Interviewer: The target is a DUF1642 domain-containing protein from Streptococcus suis: AWLDGYEVEQEQLYTVEIPNNGGTLILACINHAIKLVDGNKHLPGKFTKESIEYAGFDWALKWAKPAEVE

The starting binder is an antibody Fv: VH: QVQLVQSGAEVKKPGASVKVSCKVSGYNFGYLVIHWVRQAPGKGLEWMGGFMPLIGDAIYAQKFQGRVTMTEDTSTDTAYMELSSLRSEDTAVYYCATRSLVVDDDSDINPWGRGTLVTVSS VL: QSALTQPPSASGSPGQSVTISCTGTSSDIGRSNYVSWYQQHPGKAPKLMIYEVSKRPSGVPDRFSGSKSGNTASLTVSGLQAEDEADYYCSSSRIGRIPWVFGTGTKVTVL

Folding the sequences together gives this model.
Amino acid sequence: AWLDGYEVEQEQLYTVEIPNNGGTLILACINHAIKLVDGNKHLPGKFTKESIEYAGFDWALKWAKPAEVE
Amino acid sequence: QVQLVQSGAEVKKPGASVKVSCKVSGYNFGYLVIHWVRQAPGKGLEWMGGFMPLIGDAIYAQKFQGRVTMTEDTSTDTAYMELSSLRSEDTAVYYCATRSLVVDDDSDINPWGRGTLVTVSS
Amino acid sequence: QSALTQPPSASGSPGQSVTISCTGTSSDIGRSNYVSWYQQHPGKAPKLMIYEVSKRPSGVPDRFSGSKSGNTASLTVSGLQAEDEADYYCSSSRIGRIPWVFGTGTKVTVL
């Protein structure tokens, strides 16, 4: 089929890490939902900007950094 | 457990300002949203805004935009709400209420202060 | 902005059940897992009775239950007691979203 010949655009993924007194808070996937959690207890998740906004963390996008799909 | 202690009742004239305080203890202040909710006599609960110590900023309800300022003193874990250009319809009990912004395994509580009555009369 | 819609009143005799509805948008109710219910007695601050649609905080009796269908959340108070006479408010938020939406309130009377 011709599907083999077209490009599939990858959505850019981001991590969100917010400095806090005594550490870092991060966005992670907990029970299939994006949540703000202690960076000492969890690894940052990689999310599309759209999913971060849908979860209500649009205010946190100023701390978003591009991440690679892996 | 988390406790919220609010400042005492205030009587104000129209056109004045009021600043209500909310001292938080028993939880990490930087992990909270400090909400301000008011209730006029005989009326329902009305959300005014939420302050996030984590970022030092607030999101205000559109109705109060321009008249309300929410601030903090991190050295005392105290949140403040200041409402200016007071009118008689601003007479209400003003509550602070917290919710954890950060997921914690024992955070199933949304504690409220006891409320601060603000009376605006001429 | 817009309030969640609740009936203004509900009543029942001791031992009966009352159910209070809370209707909102798909964003506030239908797709939200963060619907809460508060009980408020006169002169007191609201007390959390139900969170995350159907969960009870420690110390809240199991005769208080919550559910959701479509864009309507419901609180059921079974085995009504005199102390259940109060105002009840639903609310909605999402975990990252700061705006907090309250219902219009329901006065429950125990006859």
């Amino acid at each position: 089929a011709w599907l083999d010949g077209y490009e599939v655009e990858q959505e850019q993924l981001y991590t969100v890490e917010i400095p806090n007194n005594g550490g870092t808070l991060i966005l992670a996937c907990i029970n299939h939902a994006i949540k703000l959690v202690d960076g000492n207890k969890h690894l940052p998740g990689k999310f599309t900007k759209e999913s971060i906004e849908y979860a209500g963390f649009d205010w946190a996008l100023k701390w978003a950094k591009p991440a690679e799909v892996e | 457990q988390v406790q919220l202690v609010q400042s005492g009742a205030e009587v104000k004239k129209p056109g004045a300002s009021v600043k209500v305080s909310c001292k938080v203890s028993g939880y990490n202040f930087g992990y909270l949203v400090i909400h301000w909710v008011r209730q006029a006599p005989g009326k329902g609960l009305e959300w005014m805004g939420g302050f996030m110590p984590l970022i030092g900023d607030a999101i205000y309800a559109q109705k109060f935009q321009g008249r309300v300022t929410m601030t903090e003193d991190t050295s005392t874990d105290t949140a403040y709400m200041e409402l200016s250009s007071l009118r008689s319809e601003d007479t209400a009990v003003y509550y602070c209420a917290t919710r954890s912004l950060v997921v914690d395994d024992d955070s199933d509580i949304n504690p409220w202060g006891r409320g601060t009555l603000v009376t605006v009369s001429s | 902005q817009s309030a969640l819609t609740q009936p203004p009143s509900a009543s029942g005799s001791p031992g009966q059940s009352v159910t209070i509805s809370c209707t909102g948008t798909s964003s506030d109710i239908g797709r939200s897992n963060y619907v809460s219910w508060y009980q408020q007695h006169p002169g007191k601050a609201p007390k959390l009775m139900i969170y995350e649609v159907s969960k009870r905080p420690s110390g809240v009796p199991d005769r208080f239950s919550g559910s959701k269908s479509g864009n309507t959340a419901s609180l059921t108070v079974s085995g009504l007691q005199a102390e259940d006479e109060a105002d009840y408010y639903c609310s909605s938020s999402r975990i990252g979203r700061i705006p907090w939406v309250f219902g219009t309130g329901t006065k429950v009377t125990v006859l």

How does it sit?

Designer: The structures and binding outcomes here all come from prediction, not measurement. H: and L: mark the binder's heavy and light chains, each numbered sequentially; target residues have no prefix.

In CDR-H3, H:L101, H:V102 and H:V103 lie against the target strand from K35 to V37, with H:V103 hydrogen-bonded to L36, backbone to backbone. CDR-H1 and CDR-H2 cover a largely hydrophobic patch including L25 and W59. The light chain meets a helical region: L:R31 and L:R94 hold Y54, L:I95 touches F57, and the L:G96 backbone bonds to A55 and W59. This is our template, which changes whenever a design beats it.

Interviewer: H:L54 rests on I18, N20 and L25, and H:L101 on L36 and W59. Does H:L54N/H:L101R make this a better binder?

Designer: No, it is predicted to be a far worse one. No reliable pose emerges, so new contacts are unknown. Putting polar and charged groups against greasy surfaces is a likely cause.

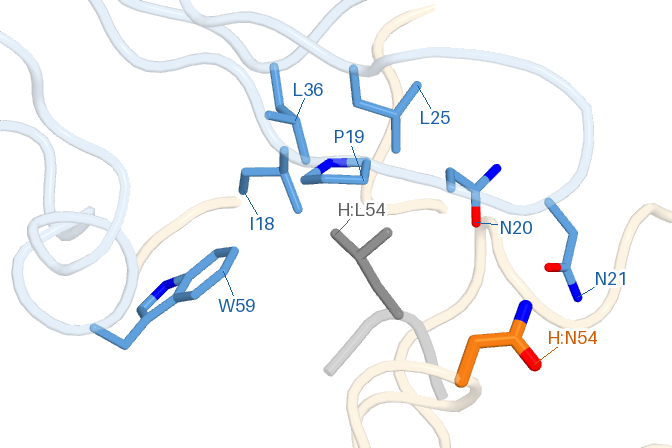
H:L54N laid onto the earlier pose near I18, N20 and L25, with the old side chain gray, the new one orange and target residues blue. Here and below, any dashes link polar atoms that lie close in one sampled model; the text counts only contacts that most of the models share.

Interviewer: H:Y31 in CDR-H1 leans on L25. How does H:Y31K/H:L101G affect the thermodynamic favourability of binding?

Designer: It goes down sharply in the prediction, again without a trustworthy pose. Glycine leaves no side chain to cover L36 and W59, and lysine lacks tyrosine's flat ring. Either loss could matter.

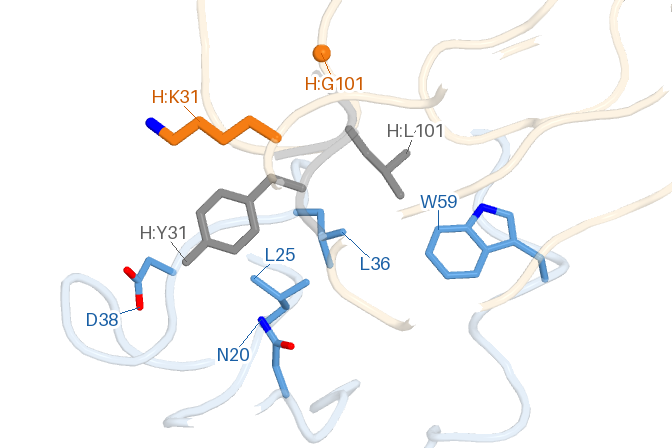
H:L101G and H:Y31K with N20, L25, L36, D38 and W59.

Interviewer: H:G30 has no steady contact, while H:L101 has L36 and W59. Does H:G30S/H:L101Y represent an improvement in binding?

Designer: No, a predicted regression, with the pose uncertain. Tyrosine may be too bulky here. Every design replacing H:L101 so far suffers, which suggests leucine fits well, though each carries a second swap.

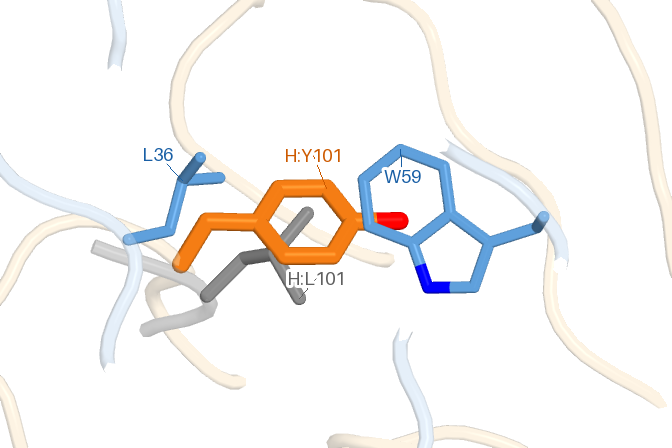
H:L101Y with L36 and W59.

Interviewer: L:I95 in CDR-L3 touches K35 and F57. True or false: H:G30S/L:I95P strengthens binding.

Designer: True, predicted binding improves greatly, and this becomes the template. Proline keeps F57, while the serine has no steady contact. Proline may stiffen the loop so that neighbouring L:G96 is ready to bond, but the contacts don't settle which swap is responsible.

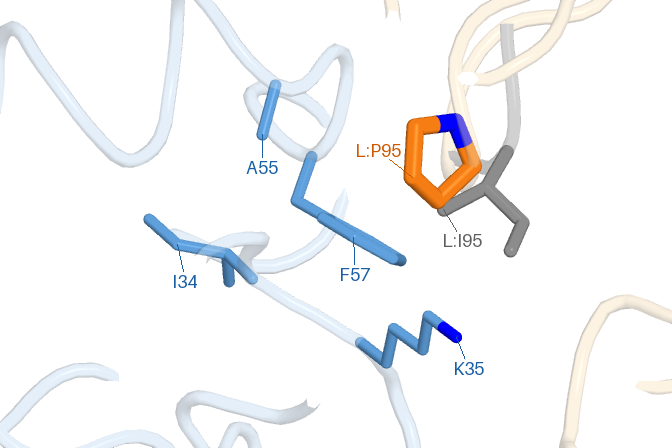
L:I95P with I34, K35, A55 and F57.

Interviewer: Here H:Y31 bonds to N20 as well as covering L25, and L:P95 sits on F57. Does H:Y31N/L:P95I give a better binder?

Designer: No, a much worse one is predicted. Asparagine hardly reaches N20 or L25, isoleucine only grazes F57, and L:G96 loses its bond to A55. That fits the idea of proline shaping the loop, although losing the tyrosine may also hurt.

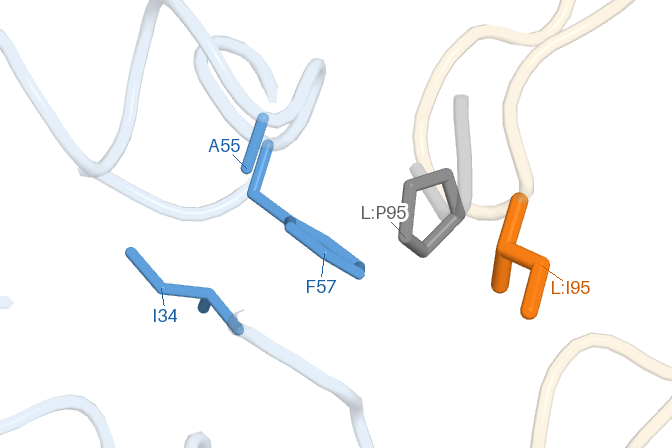
L:P95I with I34, A55 and F57.

Interviewer: H:I55 lies on W59, and H:V103 touches K35 while bonding to L36. What does H:I55Y/H:V103L do to the favourability of binding?

Designer: It is essentially unaffected in the model, so the template stays. Tyrosine adds K62 and W63, and leucine adds I30 and V37 while keeping the backbone bond. However, L:P95 leaves F57 and L:R94 stops packing against Y54, so gains and losses may cancel.

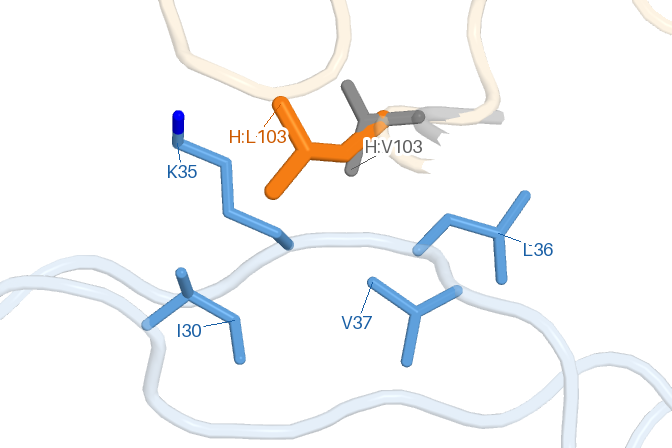
H:V103L with I30, K35, L36 and V37.

Interviewer: L:R94 bonds to the Y54 backbone and lies against Y54 and A55; L:R97 just brushes G56. Is L:R94T/L:R97L an improvement?

Designer: No; predicted binding is neither better nor worse. Threonine bonds to the A55 backbone instead and touches A55 and G56. Leucine makes no lasting contact, and L:P95 loses F57. Neither arginine appears essential.

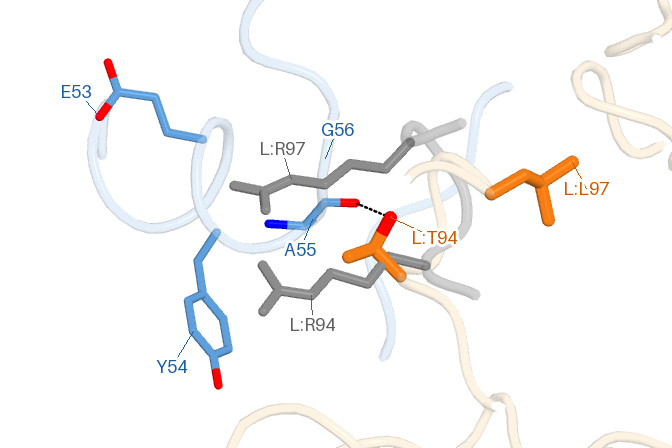
L:R94T and L:R97L with Y54, A55 and G56.

Interviewer: L:Y34 in CDR-L1 rests on A33, and L:R94 still holds Y54 and A55. True or false: L:Y34W/L:R94H strengthens binding.

Designer: False; predicted binding gets weaker. Tryptophan adds K35, and histidine keeps the backbone bond and A55 but stops packing against Y54. L:P95 loses F57. The new rings may crowd this area, but similar losses were tolerated before, so the cause is unclear.

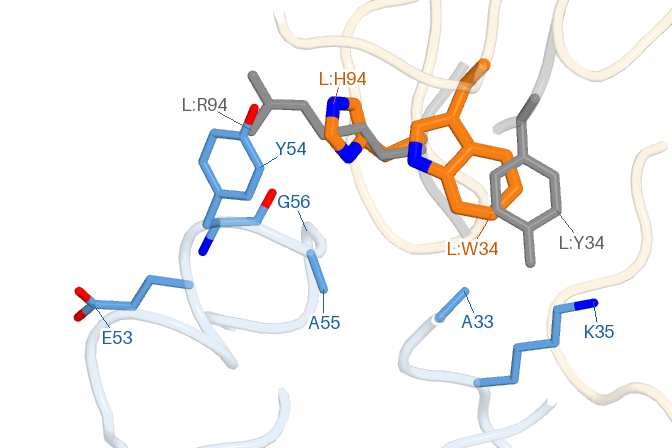
L:R94H and L:Y34W with A33, K35, Y54 and A55.

Interviewer: Take the same positions touching W59 and A33, H:I55 and L:Y34. Does H:I55M/L:Y34F make a better binder?

Designer: No, it's no different in the prediction. Methionine keeps W59 and phenylalanine keeps A33. Nonpolar contact seems sufficient at both, with the tyrosine hydroxyl contributing little.

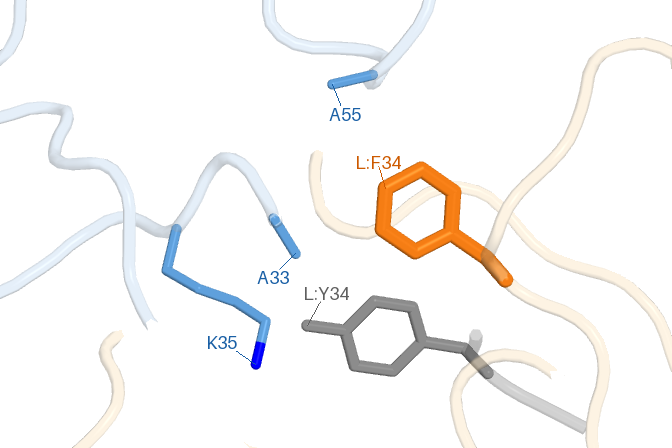
L:Y34F with A33, K35 and A55.

Interviewer: H:I109 in CDR-H3 has no steady target contact, and L:R94 has Y54 and A55. How does H:I109N/L:R94K affect binding favourability?

Designer: It goes up in the model, and both swaps join the template. Lysine keeps the bond to the Y54 backbone and lies against A55 and G56. Its slimmer tip may fit better, or the asparagine, which has no steady contact, may act indirectly on CDR-H3.

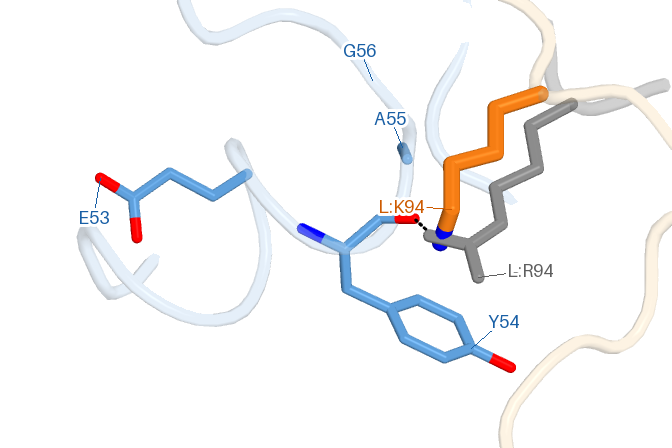
L:R94K with E53, Y54, A55 and G56.

Interviewer: L:N33 hydrogen-bonds to Y54, while H:Y31 holds N20 and L25. Does H:Y31T/L:N33F represent an improvement?

Designer: No, the prediction is a regression. Threonine scarcely meets N20 or L25, phenylalanine has no stable contact, and L:R31 also loses a bond to Y54. The design probably pays for loosening both sites.

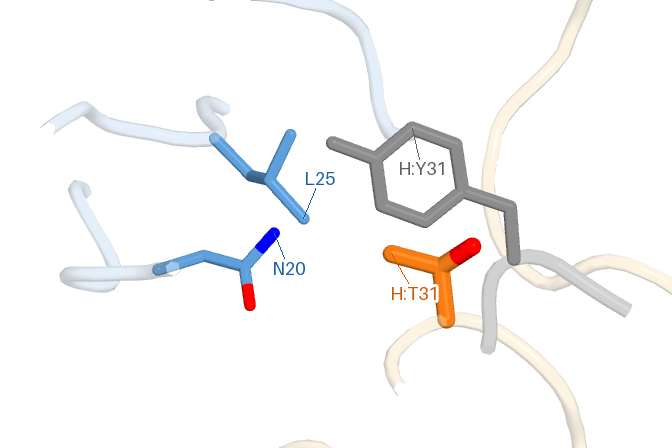
H:Y31T with N20 and L25.

Interviewer: L:K94 bonds to Y54 and touches A55 and G56, and L:R97 now rests on G56. True or false: L:K94I/L:R97S strengthens binding.

Designer: True, modelled binding improves, giving a new template. Isoleucine keeps only A55, and serine skims G56. Meanwhile, L:R31 now bonds to the backbones of E53 and Y54, and L:Y34 reaches K35. Shorter side chains may let CDR-L1 settle in, although L:R94T/L:R97L brought no gain, so shortening alone isn't the explanation.

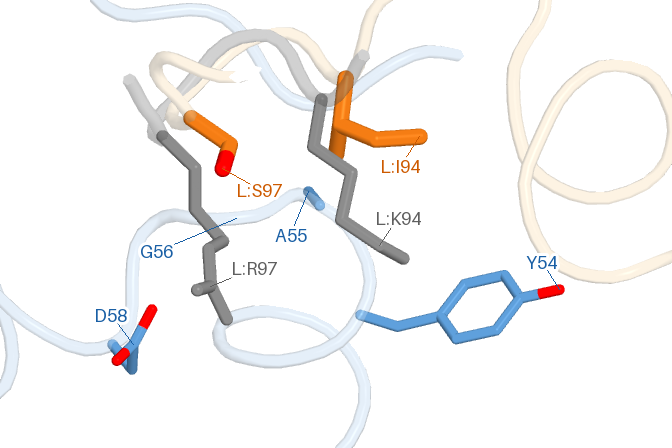
L:K94I and L:R97S with Y54, A55, G56 and D58.

Interviewer: H:V103 has K35 and its bond to L36, and L:P95 has F57. Does H:V103I/L:P95S make a better binder?

Designer: No, a far worse one is expected. Isoleucine keeps valine's contacts and serine touches G56 and F57, yet the pose moves. H:V102 leaves L36, H:D104 loses its salt bridge to K41, and L:R31 releases E53. Since leucine was tolerated at H:103, I suspect the loss of proline's rigidity.

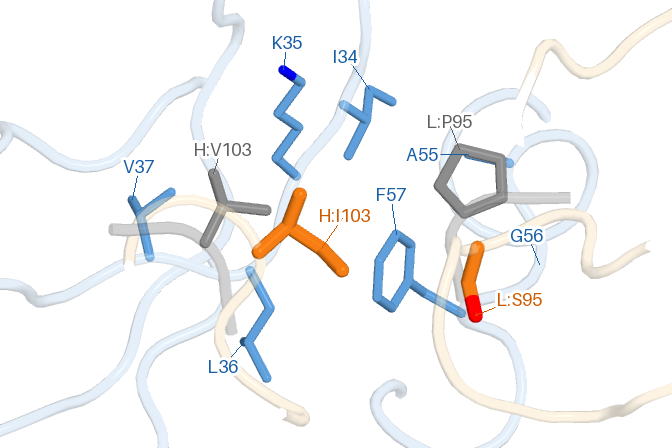
L:P95S and H:V103I with K35, L36, G56 and F57.

Interviewer: H:D106 hydrogen-bonds to N31, and H:L101 covers L36 and W59. What happens to binding favourability with H:L101I/H:D106E?

Designer: It is predicted to fall. Isoleucine loses W59 and only brushes L36 and F57. Glutamate drops N31, and the H:D104 bridge to K41 disappears. These swaps keep the chemistry but alter branching and length, suggesting that CDR-H3 depends on exact shape.

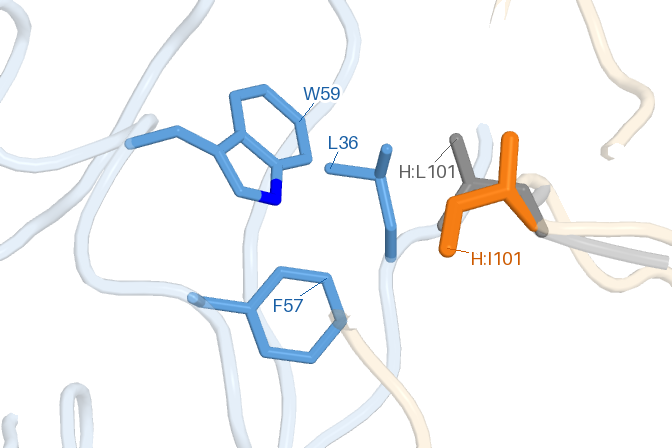
H:L101I with L36, F57 and W59.

Interviewer: H:L54 now touches just L25, and the L:G96 backbone bonds to A55 and W59. Is H:L54F/L:G96K an improvement?

Designer: No, a large predicted regression, with a displaced pose. Phenylalanine spreads over I18 to N20 and G23 to L25, bonding to N20 through its backbone. But lysine loses glycine's bonds, H:Y31 leaves N20 and L25, and the K41 bridge breaks. There may be no room for a side chain at L:96.

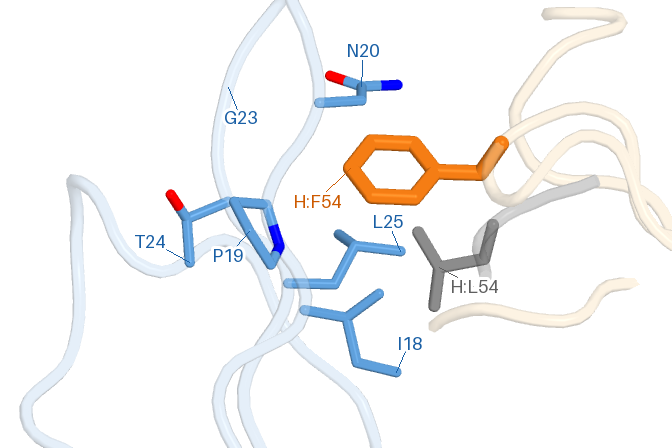
H:L54F with I18, N20, G23, T24 and L25, the old binder laid onto the new pose.

Interviewer: L:R31 lies against Y54 and bonds to the E53 and Y54 backbones; H:I55 rests on W59. True or false: H:I55P/L:R31D strengthens binding.

Designer: False; computed binding weakens. Proline still meets W59, but aspartate hardly touches Y54. Short and negative, it cannot donate hydrogen bonds to backbone carbonyls as arginine can, which makes it the likelier cause.

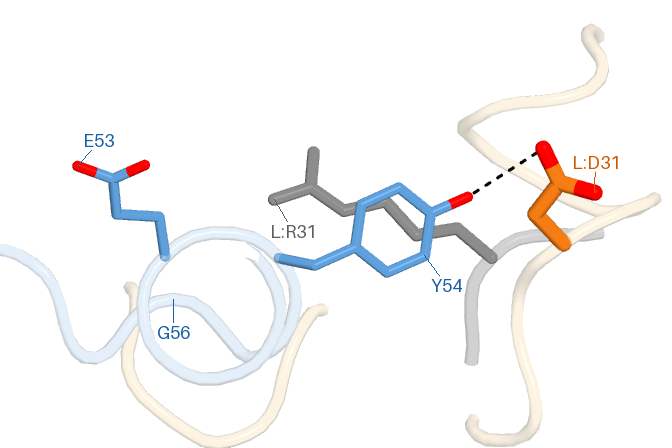
L:R31D with E53, Y54 and G56.

Interviewer: With H:L54 on L25 and L:R31 holding E53 and Y54, does H:L54F/L:R31K make a better binder?

Designer: No, a worse one in the prediction. Lysine keeps Y54 but misses E53, and L:Y34 loses K35. Phenylalanine again spreads across N20 and L25, while H:Y31 leaves them and bonds to D38. That displacement occurs in both H:L54F designs, so the larger ring probably competes with the tyrosine.

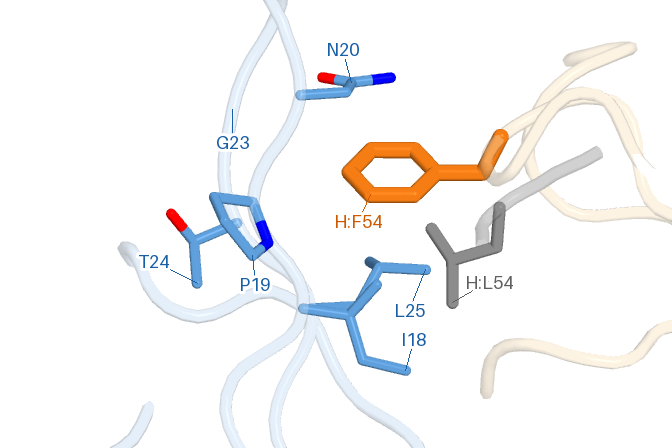
H:L54F with I18, N20, T24 and L25, the old binder laid onto the new pose.

Interviewer: Which design is best overall?

Designer: The one carrying H:G30S/H:I109N/L:R94I/L:I95P/L:R97S. It is predicted to bind far better than the start, with a confidently modelled interface: VH: QVQLVQSGAEVKKPGASVKVSCKVSGYNFSYLVIHWVRQAPGKGLEWMGGFMPLIGDAIYAQKFQGRVTMTEDTSTDTAYMELSSLRSEDTAVYYCATRSLVVDDDSDNNPWGRGTLVTVSS VL: QSALTQPPSASGSPGQSVTISCTGTSSDIGRSNYVSWYQQHPGKAPKLMIYEVSKRPSGVPDRFSGSKSGNTASLTVSGLQAEDEADYYCSSSIPGSIPWVFGTGTKVTVL

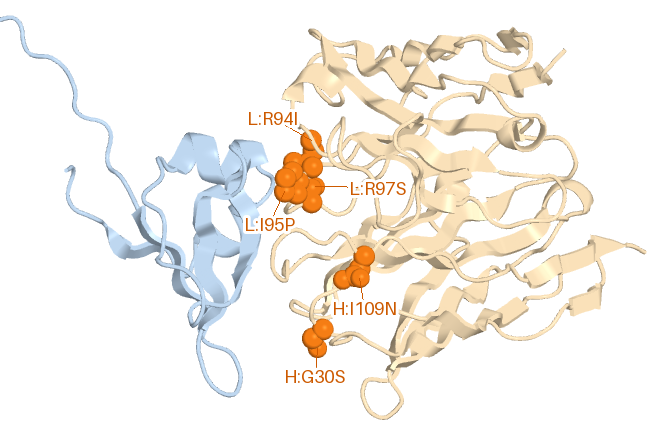
The final complex, with the target pale blue, the binder pale orange and side chains that differ from the start as orange spheres.

Interviewer: What does this target want from a binder?

Designer: Since the swaps come in pairs, individual preferences are inferences. The predictions favour a fitted hydrophobic centre: leucine at H:101 on L36 and W59, H:V102 on L25 and the strand, and an aliphatic residue at H:103 bonding to the L36 backbone. Nearby, they favour tyrosine at H:31 for N20 and L25, leucine at H:54, and H:M52 on W59. H:55 accepts several nonpolar or aromatic side chains.

In the light chain, they favour proline at L:95 against F57, glycine at L:96 for backbone bonds, and arginine at L:31 for E53 and Y54. Isoleucine at L:94 works with serine at L:97, and tyrosine or phenylalanine suits L:34. The best model also pairs H:D104 with K41, H:D106 with N31, and L:E52 with K35, though the like-charged L:K55 sits close to K35.

The predictions argue against charge or altered shape at H:101, losing the ring at H:31, and replacing L:P95, L:G96 or L:R31. They also discourage adding bulk merely to touch more surface, since new contacts can displace useful ones.